# Substitutions in a nanobody against the MPN domain of YPA_3493

The target is the MPN domain of UPF0758 protein YPA_3493 from Yersinia pestis bv. Antiqua: VLLNPGITQKFLQNILSHREREIFLVVFLDNQHRVIRHEEMFTGTISSVEVHPREIVREALKVNAAALILAHNHPSGKAEPSQADRLITTQVIKACSLLDIRVLDHLVVGRGECVSFAERGWL

The starting nanobody is: QWQLVESGGGLVQAGGSLRLSCTASGFTLSDHFTGWYRQTAGNEREWVAFILDDGFAGYADSVKGRFTISRDNAKNTVYLQMNSLKPEDTAVYYCAALDVTRDILSWGQGTPVTVSS

In silico complex, binder last:
């Protein structure tokens, strides 16, 4: 799958914007930022999802990923990230940095809107 | 008090082998991401190998096929078996444990490895 910022965001919005529970999805990328694959790794409630960085790291290593894009939806429709979203993002970045795996962005998908951590300067 | 203590470093001829050990006290290694890093003078530390709590192991390309990481939970110890050593492997080797929940990265003091040509 070809990586392009606009195409990636629209792809993730199509997968996630209609979902009725929080879904945490990871896109695994190679050294040239080509998509290896994506996976819906965690499913939660209407307002929360429990994310486990070791599962993300495990899968990244199994597919030999060099970079990741994180994404999740808010069933409420509001894309503004929570404090918990920011904390888990920091935790994933720290775990991945020990292994030279870069987290390029975290996209929060609402209905008709999307927030990028990278555009906010939070990465 | 949380401590990581490395041992097993030394001088070895190219083509030889060493086994490094890292024993933790004050916390349980299997609850953490654990790994080995190395550092040469004037450079940043680079990762070498890691092991997760379920035993999954990963390796830097430069050491794949030559190094093996393992863990003995009863001894709270992680090992790095280094085979087919090259002069490029000369470095100070550090054991590290990451507590993702508390954002704590613990390091050992390092064990020097010198590989002579």
């Amino acid at each position: 799958v070809l990586l392009n910022p606009g195409i990636t965001q629209k792809f993730l919005q199509n997968i996630l914007s209609h979902r009725e529970r929080e879904i945490f999805l990871v896109v695994f990328l190679d050294n040239q930022h080509r998509v290896i694959r994506h996976e819906e790794m965690f499913t939660g409630t209407i307002s929360s999802v429990e994310v486990h960085p070791r599962e993300i790291v495990r899968e990244a290593l199994k597919v030999n990923a060099a970079a990741l894009i994180l994404a999740h939806n808010h069933p409420s429709g509001k894309a503004e990230p929570s404090q918990a979203d920011r904390l888990i993002t920091t935790q994933v970045i720290k775990a991945c940095s020990l292994l030279d795996i870069r987290v390029l962005d975290h996209l929060v998908v609402g209905r008709g809107e999307c927030v990028s951590f990278a555009e906010r300067g939070w990465l | 008090q949380w401590q990581l203590v490395e041992s097993g470093g030394g001088l070895v001829q190219a083509g030889g082998s060493l086994r490094l050990s890292c024993t933790a006290s004050g916390f349980t290694l299997s609850d953490h991401f654990t790994g080995w890093y190395r550092q040469t003078a004037g450079n940043e530390r680079e990762w070498v190998a890691f092991i997760l709590d379920d035993g999954f192991a990963g390796y830097a390309d430069s050491v794949k096929g030559r190094f093996t990481i393992s863990r003995d939970n009863a001894k709270n110890t992680v090992y790095l078996q280094m085979n087919s050593l090259k002069p490029e492997d000369t470095a100070v080797y550090y054991c590290a444990a990451l507590d993702v929940t508390r954002d704590i990265l613990s390091w050992g003091q390092g064990t020097p490895v010198t590989v002579s040509s």

The site spans two helical stretches of the target, where hydrophobic Val57, Leu61, Leu98 and Leu99 lie alongside basic Arg54, Arg58, Lys62 and Lys94. Numbering is sequential along each chain, with no antibody scheme. All structures and binding effects here are computed, not measured.

## Step 1: Tryptophan in place of Phe33, glutamines in place of Asp53 and Asp54

In CDR1, Phe33 rests against target Arg54 and Val57, while the two CDR2 aspartates form salt bridges with target Arg54 and Arg58. The variant is expected to be a weaker binder, so the starting design remains the current lead. No reliable pose emerges; losing both charges may matter, but the tryptophan's effect cannot be separated.

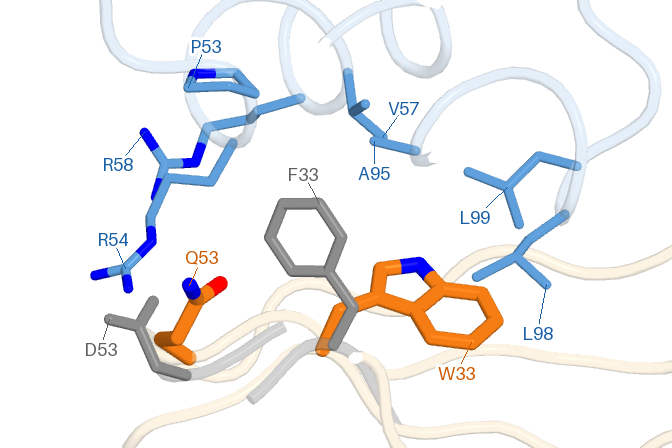
Tryptophan and glutamine in place of Phe33 and Asp53, overlaid near target Arg54 and Arg58, with old side chains gray, new ones orange and target residues blue. The close-ups each come from a single predicted structure, whose polar contacts are dashed; only those that persist from model to model count as bonds in the text.

## Step 2: Tyrosine in place of Phe33, arginine in place of Thr101

Phe33 contacts target Arg54 and Val57, whereas Thr101 in CDR3 has no consistent partner. A weaker binder is expected, and the pair is dropped. The model cannot place this variant with confidence, leaving the cause open.

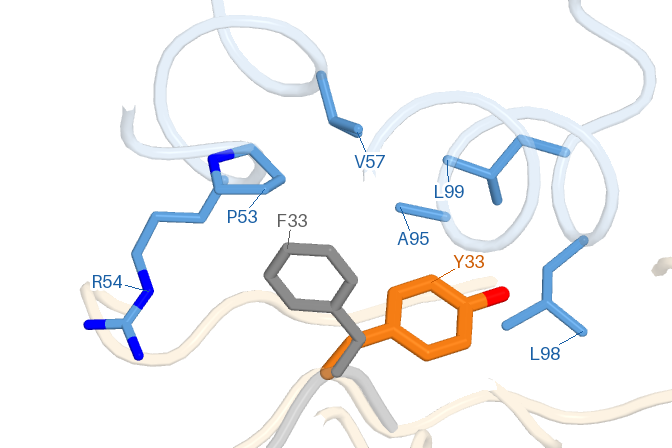
Tyrosine in place of Phe33, overlaid near target Arg54, Val57 and Ala95.

## Step 3: Tyrosine in place of Phe33, glutamine in place of Thr101

The same two residues change, one lying on the target and one free. This version is expected to be a stronger binder and becomes the current lead. Tyr33 packs against target Arg54 and Ala95 and hydrogen-bonds to the Arg54 backbone, plausibly anchoring the ring. Only position 101 differs from step 2, yet Gln101 merely grazes target Gln91, so the contacts hardly explain the reversal.

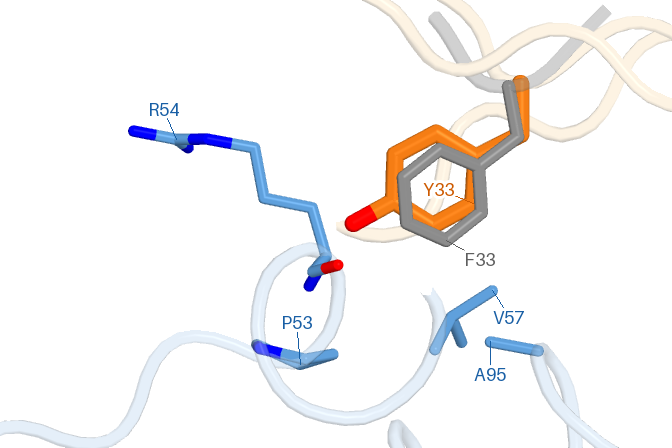
Tyrosine in place of Phe33, beside target Arg54 and Ala95.

## Step 4: Leucine in place of Tyr33, phenylalanine in place of Leu98, isoleucine in place of Val100

Tyr33 holds the target's Arg54 backbone. In CDR3, binder Leu98 meets target Lys94, Ala95 and Leu98, and Val100 meets target Pro53 and Gln91. Predicted binding is about the same, and the current lead stays. Both larger side chains keep their partners, while Leu33 retains only its packing against target Arg54. Extra hydrophobic bulk may offset the lost hydrogen bond.

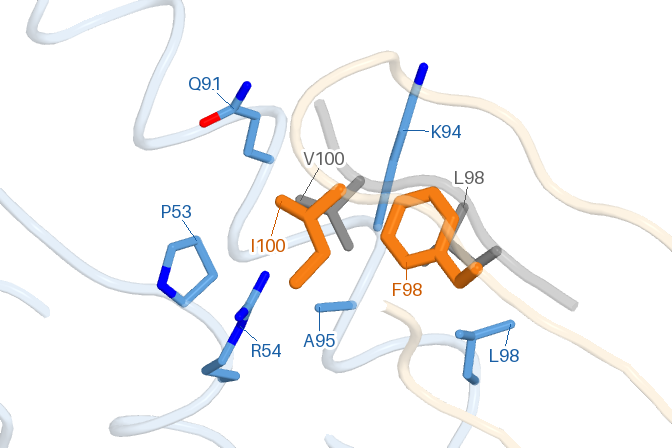
Phenylalanine and isoleucine in place of binder Leu98 and Val100, near target Pro53, Gln91 and Lys94.

## Step 5: Tryptophan in place of Asp53

In the current lead, Asp53 only brushes target Arg54. The substitution is expected to give a much weaker binder and is discarded. There is no trustworthy pose, but a bulky neutral ring may suit this basic neighborhood poorly.

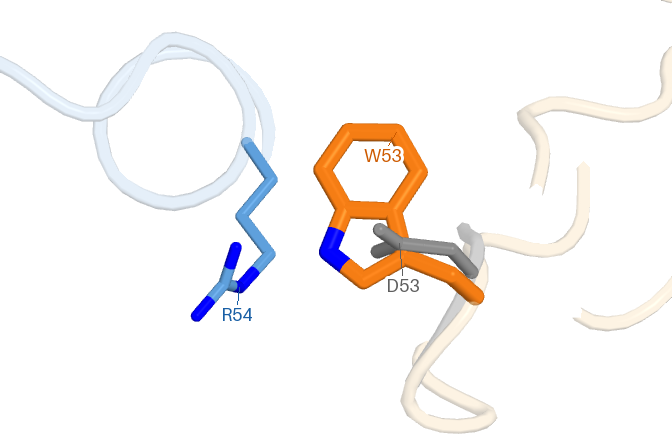
Tryptophan in place of Asp53, overlaid beside target Arg54.

## Step 6: Asparagine in place of Asp54, isoleucine in place of Leu98

Asp54 pairs with target Arg58, close to the target's like-charged Glu55; binder Leu98 covers target Lys94, Ala95 and Leu98. A much weaker binder is predicted, and neither substitution is kept. With the pose uncertain, either the lost charge or the altered branching could be responsible.

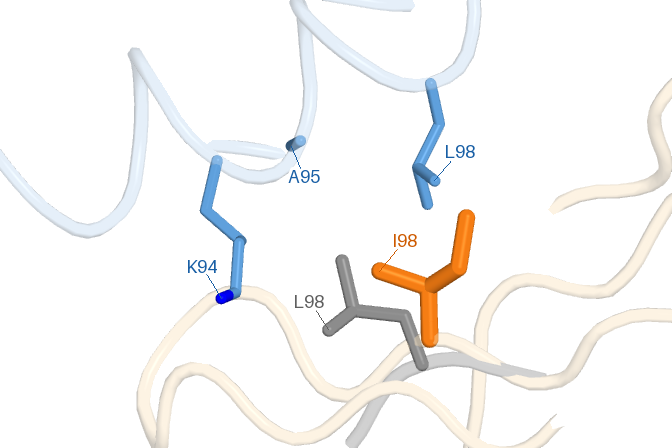
Isoleucine in place of binder Leu98, overlaid near target Lys94, Ala95 and Leu98.

## Step 7: Proline in place of Leu52, tyrosine in place of Phe56

These CDR2 residues lie along one helix, Leu52 on target Arg54, Val57 and Arg58, and Phe56 on target Arg58, Leu61 and Lys62. The variant is set aside, being expected to be a far weaker binder. It has no dependable pose. Proline might distort the loop, or the added hydroxyl might fit poorly.

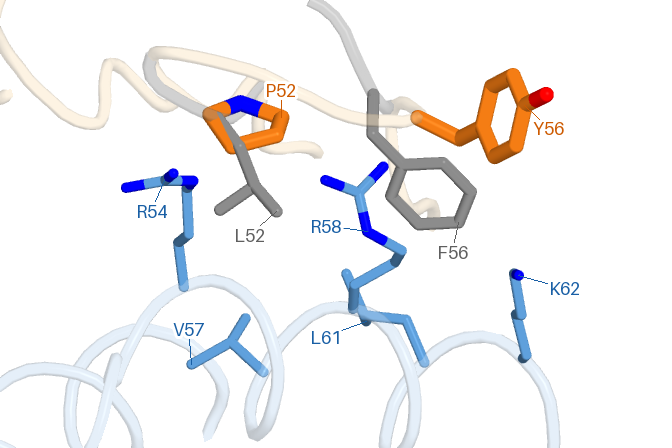
Proline and tyrosine in place of Leu52 and Phe56, overlaid near target Val57, Arg58 and Leu61.

## Step 8: Leucine in place of Asp103

Asp103 in CDR3 forms a salt bridge with target Lys94. With leucine, the design is expected to be a stronger binder and takes over as the current lead. Leu103 packs against target Thr90, Gln91 and Lys94, and binder Gln101 gains a backbone hydrogen bond to target Gln91. Broader packing probably outweighs the lost ion pair, since lysine also offers a hydrocarbon stem.

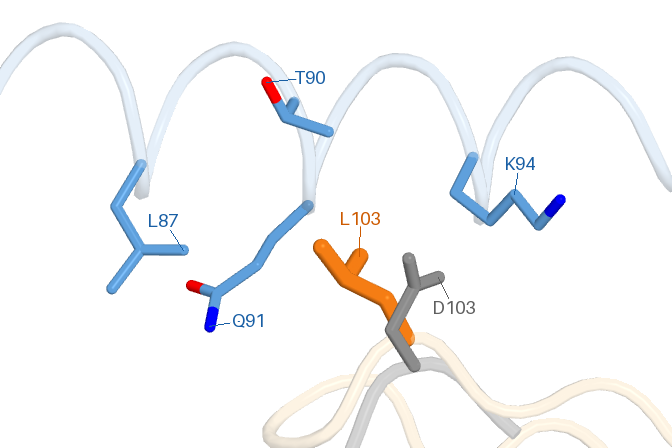
Leucine in place of Asp103, near target Thr90, Gln91 and Lys94.

## Step 9: Valine in place of Tyr33

Tyr33 spans target Arg54 and Ala95 and makes its backbone hydrogen bond. Valine is expected to make a much weaker binder, so tyrosine stays. No convincing pose results. Leucine was tolerated alongside other substitutions in step 4, so valine's short, branched shape may matter more than the missing hydroxyl.

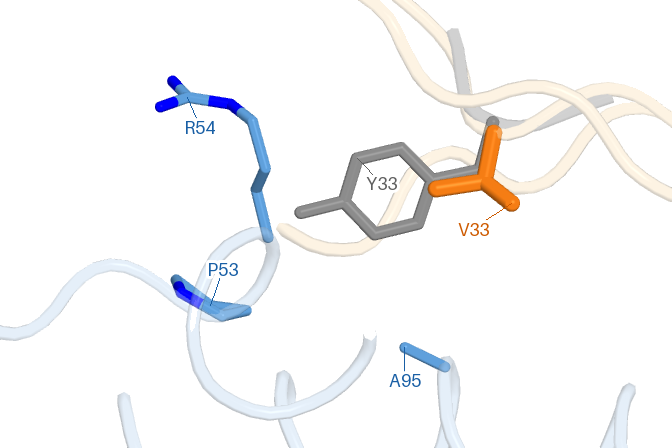
Valine in place of Tyr33, overlaid near target Arg54 and Ala95.

## Step 10: Glutamate in place of Leu105

Leu105 in CDR3 leans on target Leu98. The prediction is a stronger binder, and glutamate is carried forward. Glu105 lies against target Lys94 and forms a salt bridge with it, apparently restoring the charge pairing given up in step 8.

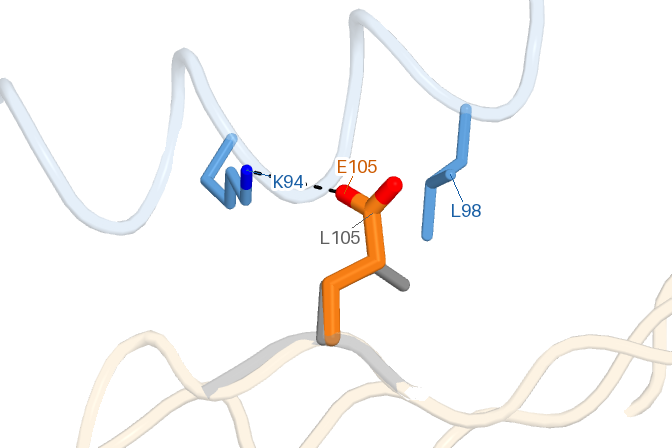
Glutamate in place of Leu105, beside target Lys94 and Leu98.

## Step 11: Glycine in place of Asp53

Asp53 now forms a salt bridge with target Arg54. The glycine variant is expected to be a far weaker binder and is dropped. Gly53 makes no lasting contact, and binder Phe50, Leu52 and Asp54 each lose some packing. Taken with step 5, this suggests that aspartate supplies both a useful charge and support for the loop.

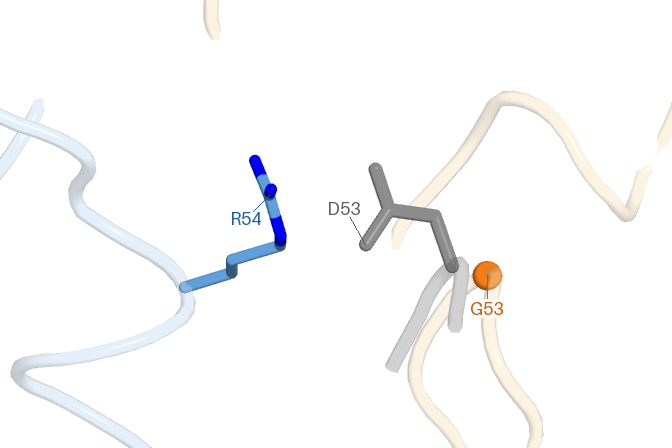
Glycine in place of Asp53, beside target Arg54.

## Step 12: Aspartate in place of Tyr33, phenylalanine in place of Leu98, alanine in place of Leu103

Tyr33 holds target Arg54 and Ala95, while the two binder leucines cover the target helix from Thr90 to Leu98. A much weaker binder is expected, leaving the current lead unchanged. The pose shifts: Asp33 pairs with target Arg54, but Phe98 keeps only target Leu98, and Ala103 loses steady contact. The new salt bridge seemingly cannot repay so much lost packing.

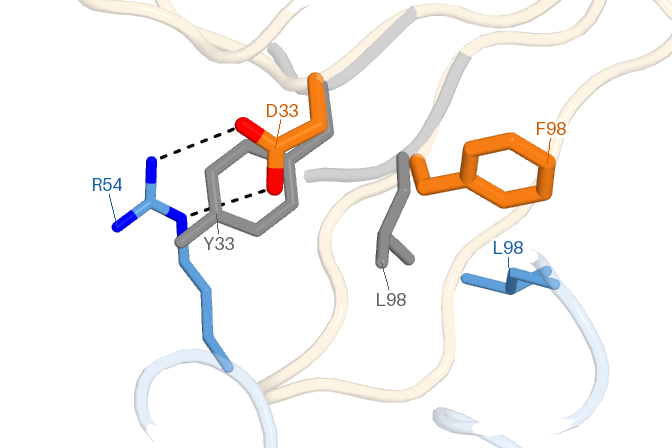
Aspartate and phenylalanine in place of binder Tyr33 and Leu98, near target Arg54 and Leu98, with the old binder overlaid.

## Step 13: Leucine in place of Thr34, alanine in place of Gly58, arginine in place of Gln101

Thr34 has no regular target contact, Gly58 skims target Leu61, and Gln101 makes a backbone hydrogen bond with target Gln91. The combination is expected to be a stronger binder and becomes the current lead. Ala58 now packs against target Leu61, Arg101 keeps the backbone bond, and Leu34 still lacks a target partner. The added methyl may help, but no substitution is isolated. Arginine at 101, also present in step 2, is evidently acceptable in this setting.

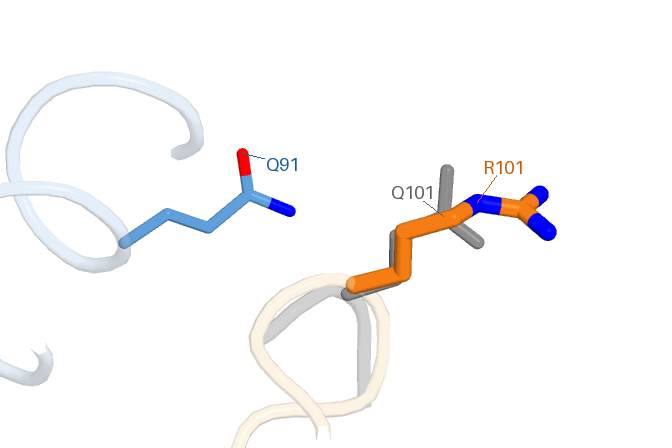
Arginine in place of Gln101, beside target Gln91.

## Step 14: Tyrosine in place of Asp54

Asp54 forms salt bridges with target Arg54 and Arg58, though it sits near target Glu55. Tyrosine is expected to yield a much weaker binder and is not kept. Its ring touches both arginines, but the salt bridges are gone, suggesting that their attraction outweighs any repulsion from the glutamate.

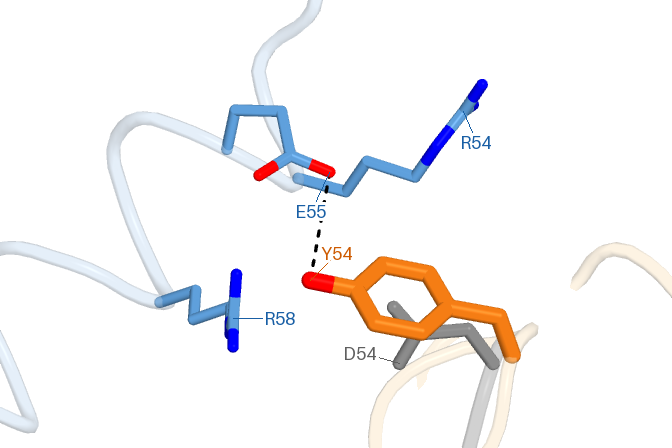
Tyrosine in place of Asp54, near target Arg54, Glu55 and Arg58.

## Step 15: Leucine in place of Glu105

Glu105 contacts target Lys94 and Leu98, pairing with the lysine's charge. The reversion is expected to be a far weaker binder, so glutamate remains. Leucine touches both residues without the salt bridge, pointing to charge as the likely advantage.

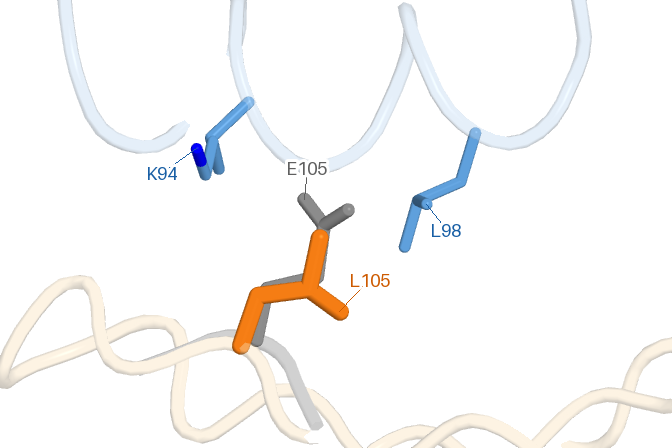
Leucine in place of Glu105, beside target Lys94 and Leu98.

## Step 16: Glycine in place of Phe56

Phe56 lies across target Arg58, Leu61 and Lys62. A much weaker binder is predicted, and the current lead stands. The pose is unresolved, but glycine presumably removes a broad contact and loosens the loop.

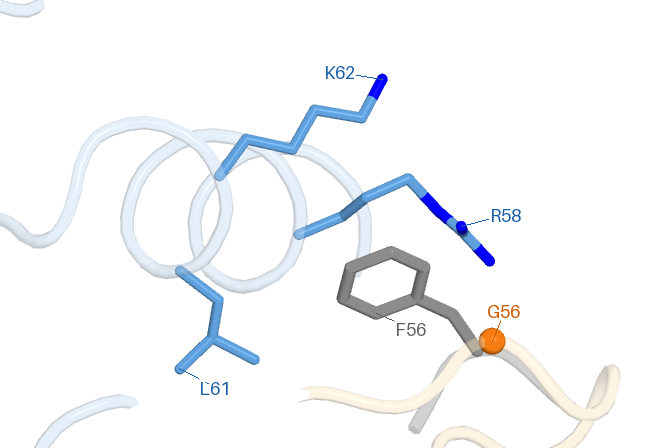
Glycine in place of Phe56, overlaid near target Arg58, Leu61 and Lys62.

## The resulting design and what the target favors

The best design overall comes from step 13: QWQLVESGGGLVQAGGSLRLSCTASGFTLSDHYLGWYRQTAGNEREWVAFILDDGFAAYADSVKGRFTISRDNAKNTVYLQMNSLKPEDTAVYYCAALDVRRLIESWGQGTPVTVSS

It carries Tyr33, Leu34, Ala58, Arg101, Leu103 and Glu105, and is expected to be a much stronger binder than the start, with a confidently modelled interface.

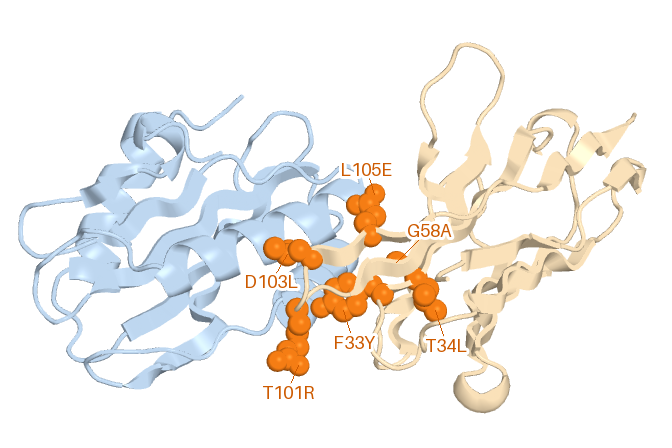
The final complex, with the target pale blue, the binder pale orange and side chains that differ from the start as orange spheres.

The predictions favor hydrophobic packing combined with well-placed acids. Binder Asp53 and Asp54 engage target Arg54 and Arg58, while target Lys94 is best served by leucine at binder position 103 and glutamate at 105.

They also favor tyrosine at binder position 33, reaching the target backbone, and substantial nonpolar side chains at 56 and probably 52, 98 and 100. The binder's Tyr37, Trp47 and Phe50 cover the target's leucines, though they are never varied. The changes to avoid, by these predictions, are removing the binder's acids at 53, 54 or 105 and cutting its rings at 33 or 56 down to small residues.